Side-chain preferences of a minibinder against a Brevundimonas DUF3617 family protein

The target, a DUF3617 family protein from Brevundimonas, has the sequence: MAKRRAFLAGGLAACALCGTALAQAAPPITGGEVAGDWMLKITPAERQDLNISFKSKSGNQLDFPLTVTPQPRGRLSCVLDGDPADCRIRDGKLVVVMASGGVRMTFTLTGRSRGGFQGDASLRVRLLPIGGHIGAVTMARRS

The starting design, a minibinder of 63 residues, has the sequence: MKKKTRVRISHRRLSDDYIEFSFLFLFPMGSNLEVFFIIPVTSGTDLSPEEQKEIADEIDKSQ

Structure prediction before any mutation:
Amino acid sequence: MAKRRAFLAGGLAACALCGTALAQAAPPITGGEVAGDWMLKITPAERQDLNISFKSKSGNQLDFPLTVTPQPRGRLSCVLDGDPADCRIRDGKLVVVMASGGVRMTFTLTGRSRGGFQGDASLRVRLLPIGGHIGAVTMARRS
Amino acid sequence: MKKKTRVRISHRRLSDDYIEFSFLFLFPMGSNLEVFFIIPVTSGTDLSPEEQKEIADEIDKSQ
Repeated sequence: MAKRRAFLAGGLAACALCGTALAQAAPPITGGEVAGDWMLKITPAERQDLNISFKSKSGNQLDFPLTVTPQPRGRLSCVLDGDPADCRIRDGKLVVVMASGGVRMTFTLTGRSRGGFQGDASLRVRLLPIGGHIGAVTMARRS
Repeated sequence: MKKKTRVRISHRRLSDDYIEFSFLFLFPMGSNLEVFFIIPVTSGTDLSPEEQKEIADEIDKSQ
């Protein structure tokens, strides 16, 4: 008779609210959430099998402005520091791809944290037996 | 402006055992990113002539 215990609304409501929260414990990233103006930061990975380092004006860390504009049919239009990068939501993740001359850099934003998202940067080069994870990426709102 | 990021690829042999590859990303709005990979090369795993030609051709196309 748990439903007949309508006073369980207080206790059941707390449990129901907890249950509702648990049902969305790992919510997928949506196009609406990623819309707007962002700053993408990339830091080099520490890999045992490869020496990876970055060089930029900011030293070993980079800041790239990213603008995400929603499009019809759930598509996204992205501009990464002026590059019309290919981007989409795939399996609840934001995937941003830049490709040029047989080189493909992919940013995969999978997690939420600190007012933004975080994920992985990877590189693929057609002619080299190297690639994969090259760095960690964070995505934060530009003020 | 609908320009794409340009990538310049270069390499140099650091030693008999190591090659450094450099990938310079030149973003349309002026950001630069250079990524360095240092990989080991052994005498039994040196790149084939076909692979060396493919890398050289890719470098030429990247210029």

The site includes a target strand running from Leu50 to Lys55 and a hydrophobic surface formed by Phe64, Met98, Val103, Met105, Leu123 and Val125. One nearby target loop carries the acidic Asp81 and Asp83, and another the nonpolar Leu127, Leu128 and Ile130. The binder pairs its third strand with the target strand, while its other strands and second helix supply further contacts. All structures and binding effects described here are computational estimates, which only experiments could confirm. Mutations always refer to the binder, and each round is built on and compared with the running best, initially the starting design.

Round 1 combines p.Lys4Arg with p.Phe25Val, and predicted binding is weaker. Binder Lys4 only grazes target Asp83, whereas binder Phe25 rests on target Val103 and Met105. The variant cannot be placed reliably, so its contacts are unknown, but valine may be too short to cover the surface that the ring reaches.

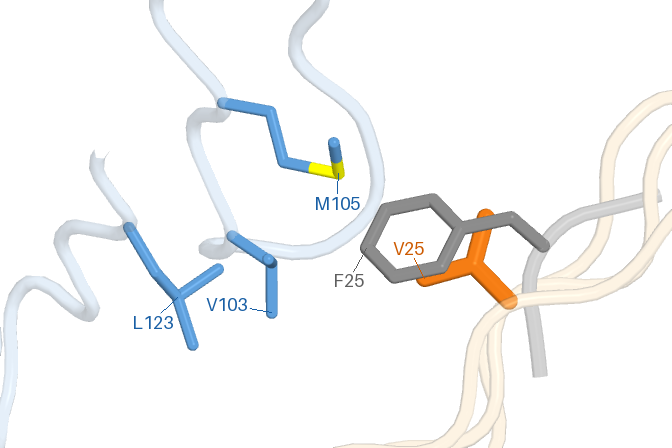
The p.Phe25Val mutation beside target Val103, Met105 and Leu123, with the old side chain in gray, the new one in orange and target residues in blue. These views use one predicted model apiece and draw its polar contacts as dashes; the text goes by what most predictions agree on, which may be fewer bonds.

In round 2, p.Met29Asn with p.Ile39Trp is predicted to be harmful. Binder Met29 shares a backbone hydrogen bond with target Asp81, and binder Ile39 lies against target Leu50 and Ile130. No dependable model of the new complex emerges. Tryptophan could crowd these nonpolar neighbours, although the asparagine may also contribute.

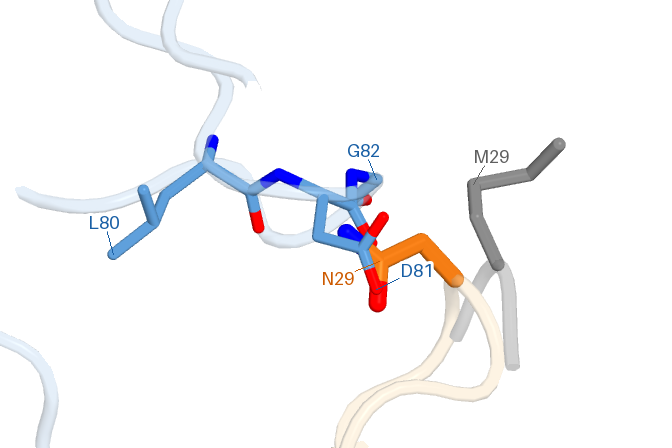
The p.Met29Asn mutation, superimposed on the earlier pose, near target Leu80, Asp81 and Gly82.

Round 3 introduces p.Pro28Tyr and p.Phe36His, which weaken predicted binding. Beforehand, binder Pro28 sits against target Gly82 and Asp83, while binder Phe36 pairs with the backbone of target Ser53 and leans on Lys55. Their replacements have no trustworthy placement. One possibility is that losing the rigid proline loosens the binder loop.

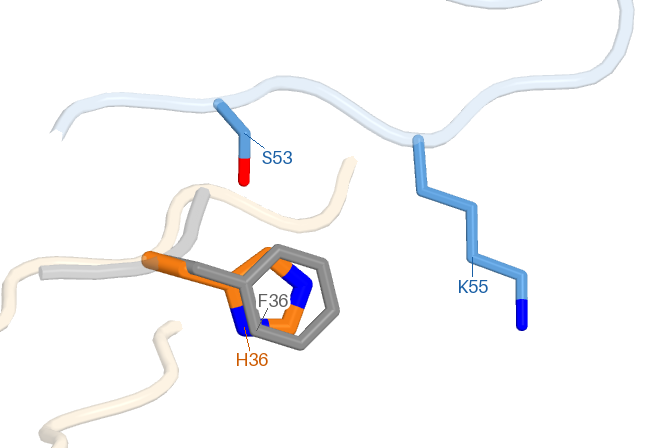
The p.Phe36His mutation with target Ser53 and Lys55.

With p.Val35Ala and p.Ile38Ala in round 4, predicted binding is again weaker. Binder Val35 contacts target Phe54, and binder Ile38 both touches target Asn51 and bonds to its backbone. How the variant docks is uncertain. Alanine offers less surface and favors strands less than these branched residues do, so two together may unsettle the pairing strand.

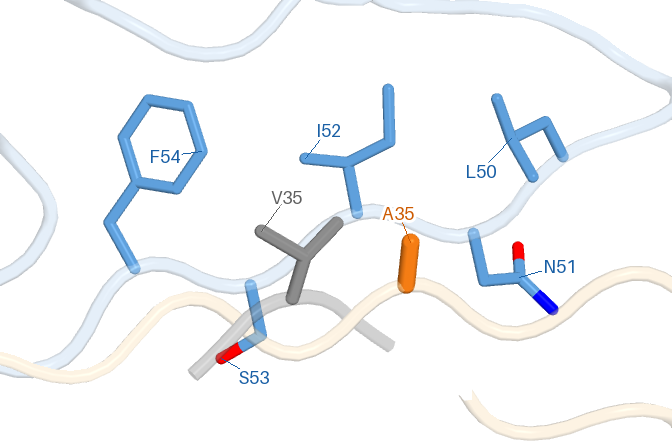
The p.Val35Ala mutation alongside the target strand from Leu50 to Phe54.

Round 5 pairs p.Phe21Arg with p.Glu34Trp, and predicted binding is much weaker. Binder Phe21 originally meets target Leu128, and binder Glu34 makes a backbone hydrogen bond with target Lys55. The variant has no reliable bound arrangement. Placing a charge against leucine is a plausible cost, but it cannot be separated from the effect of the bulky tryptophan.

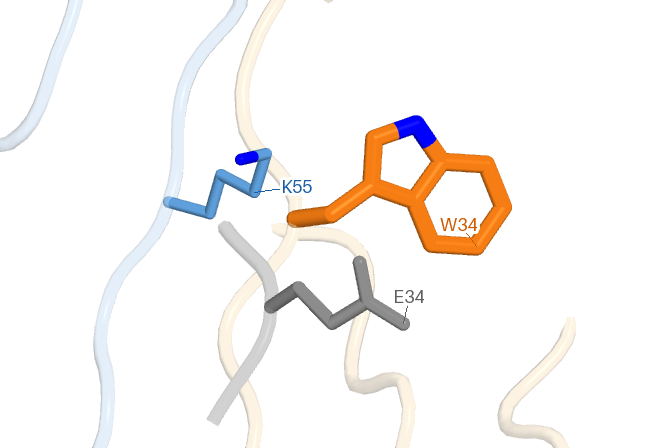
The p.Glu34Trp mutation next to target Lys55.

The mutations of round 6, p.Lys4Tyr and p.Glu34Asp, are predicted to be harmful. Binder Tyr4 finds no lasting partner, while Asp34 preserves the backbone bond to target Lys55. Elsewhere, binder Phe23 gains contact with target Ile130, but binder Ser31 loses its backbone hydrogen bond to target Asp81. That loss, or aspartate's low strand propensity, may account for the result.

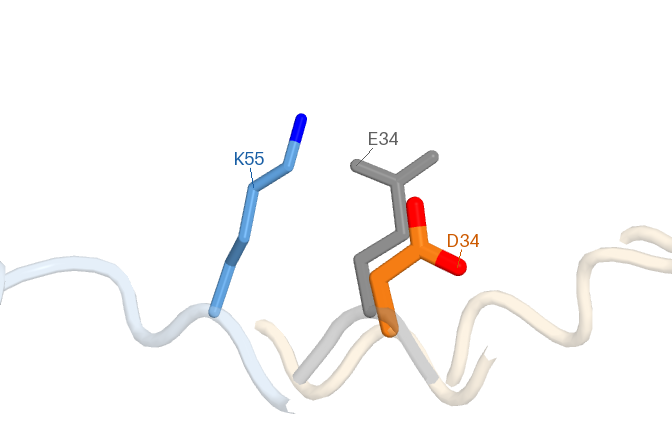
The p.Glu34Asp mutation next to target Lys55.

Round 7 applies p.Phe25Gln and p.Phe27Ser, giving far weaker predicted binding. In the running best, binder Phe27 nestles among target Phe64, Leu80, Asp81 and Met98, and binder Phe25 covers target Val103 and Met105. The new complex cannot be modelled with confidence, probably because two polar side chains are poor substitutes for rings on this largely hydrophobic surface.

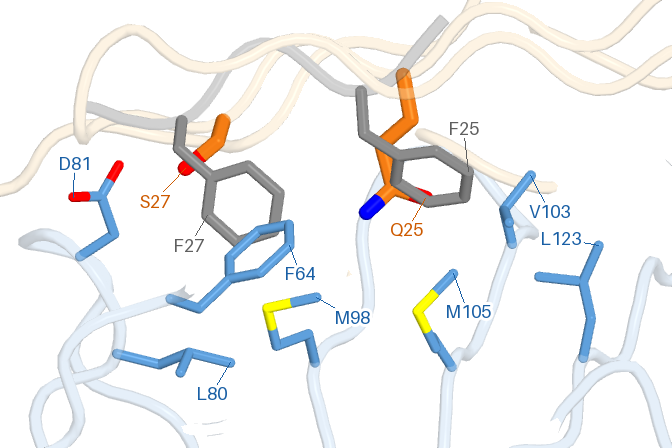
The p.Phe25Gln and p.Phe27Ser mutations, superimposed on the earlier pose, among target Phe64, Leu80, Met98, Val103 and Met105.

For p.Asn32Ser with p.Val35Leu, in round 8, predicted binding is weaker. Binder Asn32 only brushes target Lys55 and Ser56, and binder Val35 lies on target Phe54. Leucine keeps the nonpolar character in a different shape, yet the variant finds no convincing placement. The known contacts do not explain why.

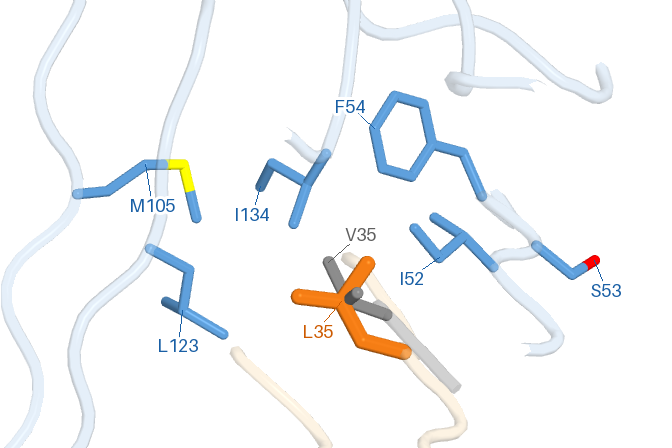
The p.Val35Leu mutation near target Ile52, Phe54, Met105, Leu123 and Ile134.

Round 9 tests p.Ile9Arg and p.Ile39Leu, a pair predicted to be harmful. Binder Ile9 touches target Val103, and binder Ile39 touches target Leu50 and Ile130. The new contacts cannot be established, but arginine would bring charge to a nonpolar spot, and leucine might fit differently from isoleucine. The starting design remains the running best.

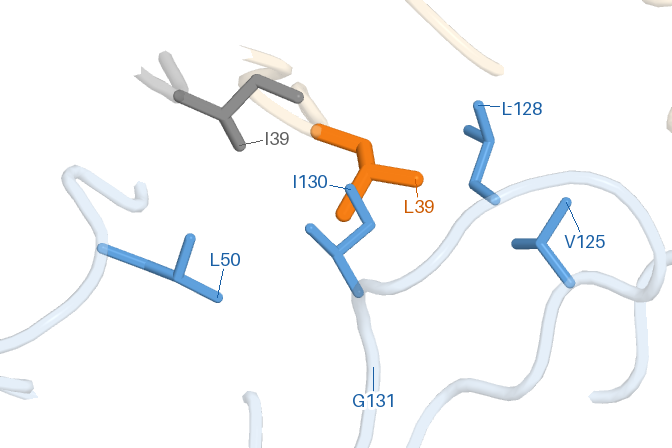
The p.Ile39Leu mutation, superimposed on the earlier pose, near target Leu50, Leu128 and Ile130.

Round 10 combines p.Met29Gly with p.Ile55Leu, and predicted binding is stronger. Binder Gly29 gives up side-chain contact with target Asp81 but keeps the backbone bond, and binder Leu55 meets target Leu127 and Leu128 as isoleucine did. Binder Ser31 gains target Leu62, while binder Phe23 and Glu58 lose target Val103 and Leu127, respectively. These exchanges offer no clear explanation. Glycine may ease the turn, or leucine may suit the helix better. Both mutations are carried forward.

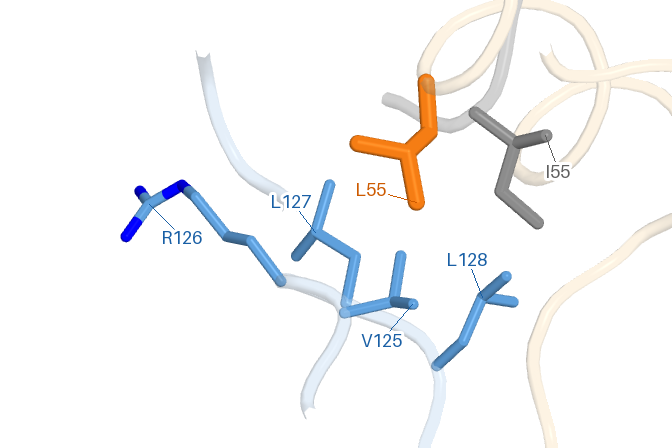
The p.Ile55Leu mutation facing target Val125, Arg126, Leu127 and Leu128.

In round 11, p.Lys3Trp and p.Phe27Ser make predicted binding weaker. Binder Lys3 only skims target Gly82 to Pro84, whereas Trp3 reaches target Ala85, Asp86 and Val97. Binder Ser27 hydrogen-bonds to target Asp81 but lacks the ring's contacts with target Phe64, Leu80 and Met98. The added peripheral contacts apparently fail to compensate for vacating this hydrophobic pocket.

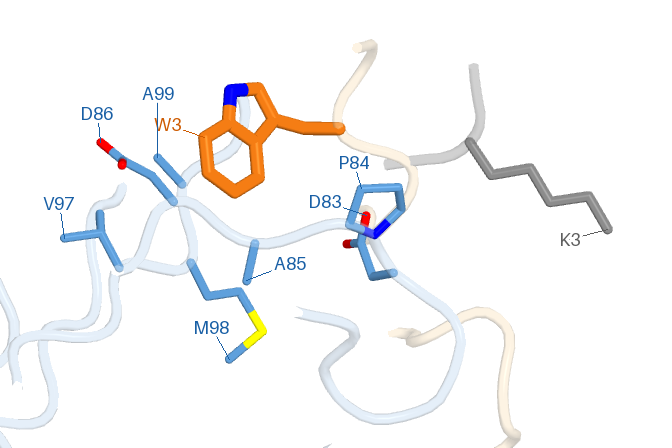
The p.Lys3Trp mutation, with the old binder superimposed on the new pose, near target Ala85, Asp86 and Val97.

Round 12 brings p.Phe27Trp and p.Glu34Gln, which are predicted to be harmless, leaving binding about the same. Binder Trp27 retains the partners of phenylalanine and adds target Leu62 and Met105, while binder Gln34 keeps the backbone bond to target Lys55. The pocket thus seems to accept a larger aromatic ring, and the charge at binder position 34 looks dispensable. Neither mutation is retained.

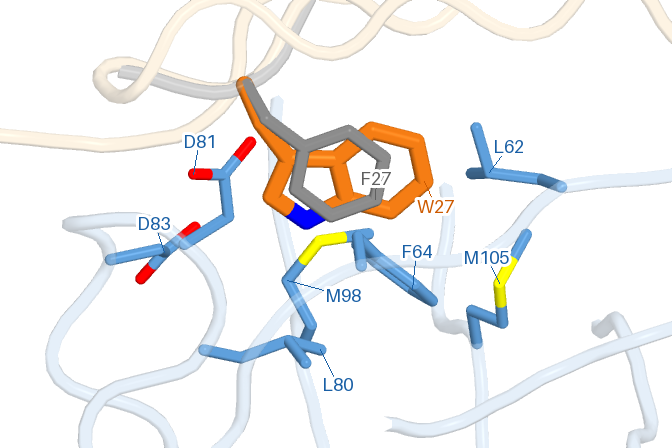
The p.Phe27Trp mutation among target Leu62, Phe64, Leu80, Asp81, Met98 and Met105.

With p.Asn32Ser and p.Val35Asn in round 13, predicted binding is much weaker. Binder Asn32 has only glancing contacts with target Lys55, Ser56 and Leu62, and the variant's position on the target is unresolved. Round 8 includes the same serine with a smaller penalty, which suggests that a polar residue at binder position 35 suits its nonpolar surroundings poorly, although the two backgrounds differ.

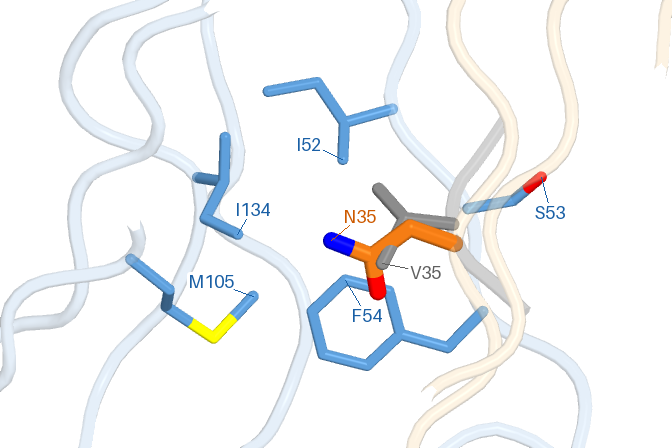
The p.Val35Asn mutation, superimposed on the earlier pose, near target Ile52, Phe54, Met105 and Ile134.

Round 14 joins p.Lys4Arg to p.Phe23Asp and is predicted to be very harmful. In the running best, binder Lys4 hydrogen-bonds to the backbone of target Ala99, and binder Phe23 rests on target Leu123 and Val125. No credible complex is obtained. Burying a carboxylate where an aromatic ring sat is the likelier cause, though the arginine is never tested alone.

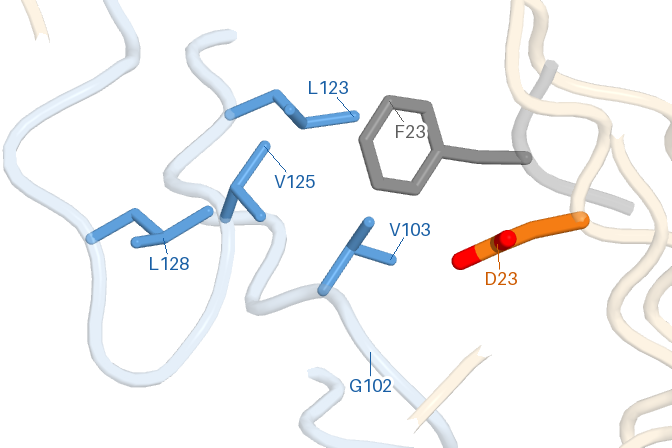
The p.Phe23Asp mutation beside target Val103, Leu123, Val125 and Leu128.

After p.Gly30Asn and p.Leu55Trp in round 15, predicted binding is weaker. Binder position 30 makes only marginal contact with target Asp81 in either form. Binder Trp55 keeps target Leu127 and Leu128 and adds Val125, so lost contacts do not explain the outcome. Strain from the large ring, or from replacing a flexible glycine, is possible.

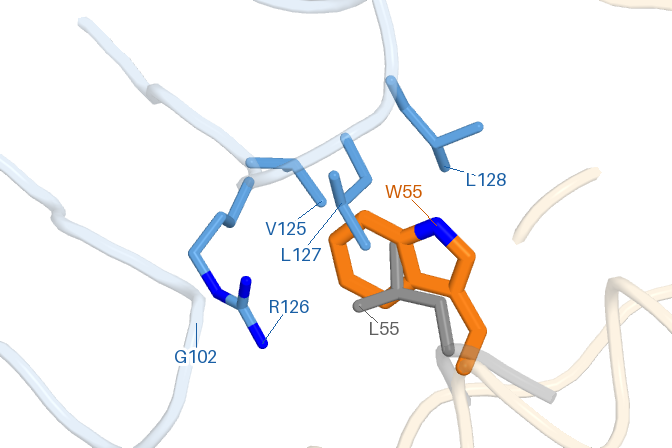
The p.Leu55Trp mutation facing target Gly102 and Val125 to Leu128.

Round 16 introduces p.Asn32Gln and p.Glu58Met, which together are predicted to be helpful. Binder Gln32 forms a backbone hydrogen bond with target Lys55, previously the partner of binder Glu34, suggesting that the strand pairing slides by two residues. Binder Met58 settles against target Gly101, where glutamate had no stable contact, and binder Ser31 trades target Leu62 for Phe54 and Phe64. Either the new pairing or the nonpolar helix contact could be responsible. Both mutations enter the running best.

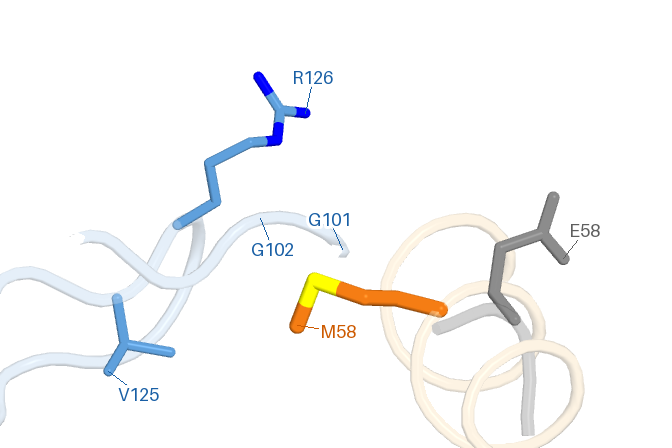
The p.Glu58Met mutation near target Gly101, Gly102, Val125 and Arg126.

In round 17, p.Gln32Arg with p.Glu54Ile gives weaker predicted binding. Binder Arg32 keeps the backbone bond to target Lys55 but places a like charge beside it. Binder Ile54 touches target Leu127 and Leu128, yet cannot make the salt bridge that glutamate forms with target Arg126. Binder Phe21 and Leu55 also lose target Leu128 and Leu127, respectively. Poorer charge matching and disturbed packing may both contribute.

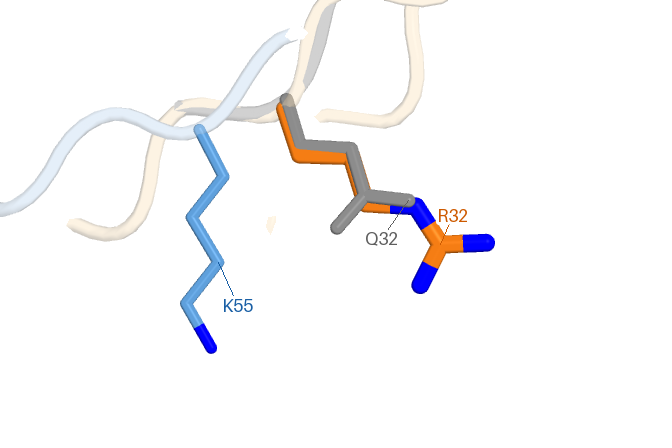
The p.Gln32Arg mutation next to target Lys55.

Round 18 tests p.Phe36Asn and p.Ile38His, and predicted binding is essentially unchanged. The backbone partners of binder positions 36 and 38 move from target Asn51 and Asp49 to Ser53 and Asn51, as in the starting design. Polar replacements may be tolerated because both positions engage the target largely through the main chain. The running best stays as it is.

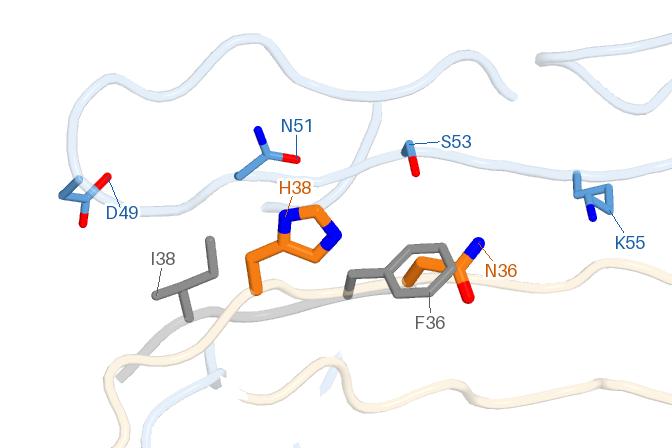
The p.Phe36Asn and p.Ile38His mutations along target Asp49, Asn51, Ser53 and Lys55.

Round 19 pairs p.Val35Pro with p.Phe36Lys, and predicted binding is stronger. Binder Val35 by now rests on target Ile52, whereas Pro35 only lightly touches that residue and its neighbours. Binder Lys36 keeps the backbone bond to target Asn51 without the ring's packing. Binder Leu33, Glu34 and Phe37 gain target Leu62, Ser53 and Ile134, respectively, while binder Ser31 and Leu33 lose target Phe54. Proline may stabilize the shifted strand and lysine may suit an exposed position, but neither effect is isolated. Both mutations are kept.

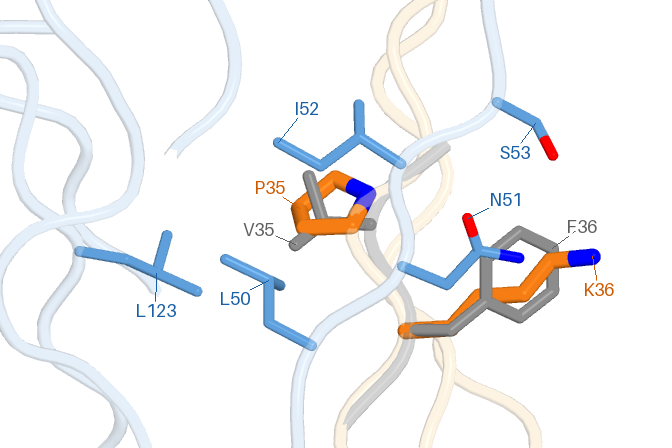
The p.Val35Pro and p.Phe36Lys mutations beside target Leu50 to Ser53 and Leu123.

The best design overall is that of round 19, carrying p.Met29Gly, p.Asn32Gln, p.Val35Pro, p.Phe36Lys, p.Ile55Leu and p.Glu58Met. Its interface is modelled with confidence, and its predicted binding is much stronger than that of the starting design.

Its sequence is: MKKKTRVRISHRRLSDDYIEFSFLFLFPGGSQLEPKFIIPVTSGTDLSPEEQKELADMIDKSQ

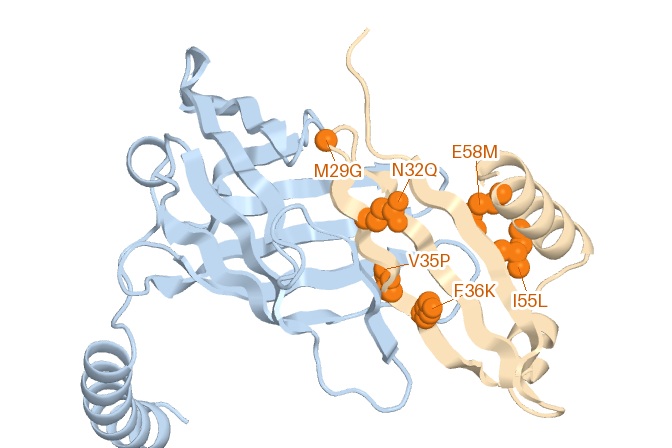
The whole final complex, with the target in pale blue, the binder in pale orange and side chains that differ from the start as orange spheres.

Taken together, the predictions favor a binder that lays aromatic side chains across the target's hydrophobic surface. Binder Phe21, Phe23 and Phe25 cover target Val103, Met105, Leu123, Val125, Leu128 and Ile130, supported by binder Val7, Ile9, Phe37 and Ile39. Binder position 27 suits a large ring, phenylalanine or tryptophan, against target Phe64, Leu80 and Met98. On the binder helix, the favored combination is Leu55 against target Leu127 and Leu128, Met58 over target Gly101 and Gly102, and an acidic residue at 54 opposite target Arg126.

The predictions also favor backbone pairing of binder positions 32, 34, 36 and 38 with target Lys55, Ser53, Asn51 and Asp49, where several polar side chains are accepted. Binder Thr5, Gly29 and Ser31 supply hydrogen bonds to the target's acidic loop. Proline at binder position 35 is favored in the one setting tested, with Lys36 and the shifted pairing, whereas variants bearing alanine, leucine or especially asparagine there fare worse. The changes to avoid are charged, polar or much smaller residues on the aromatic face, and added bulk justified only by extra contacts. Because every round changes two residues, each preference at a single position remains an inference.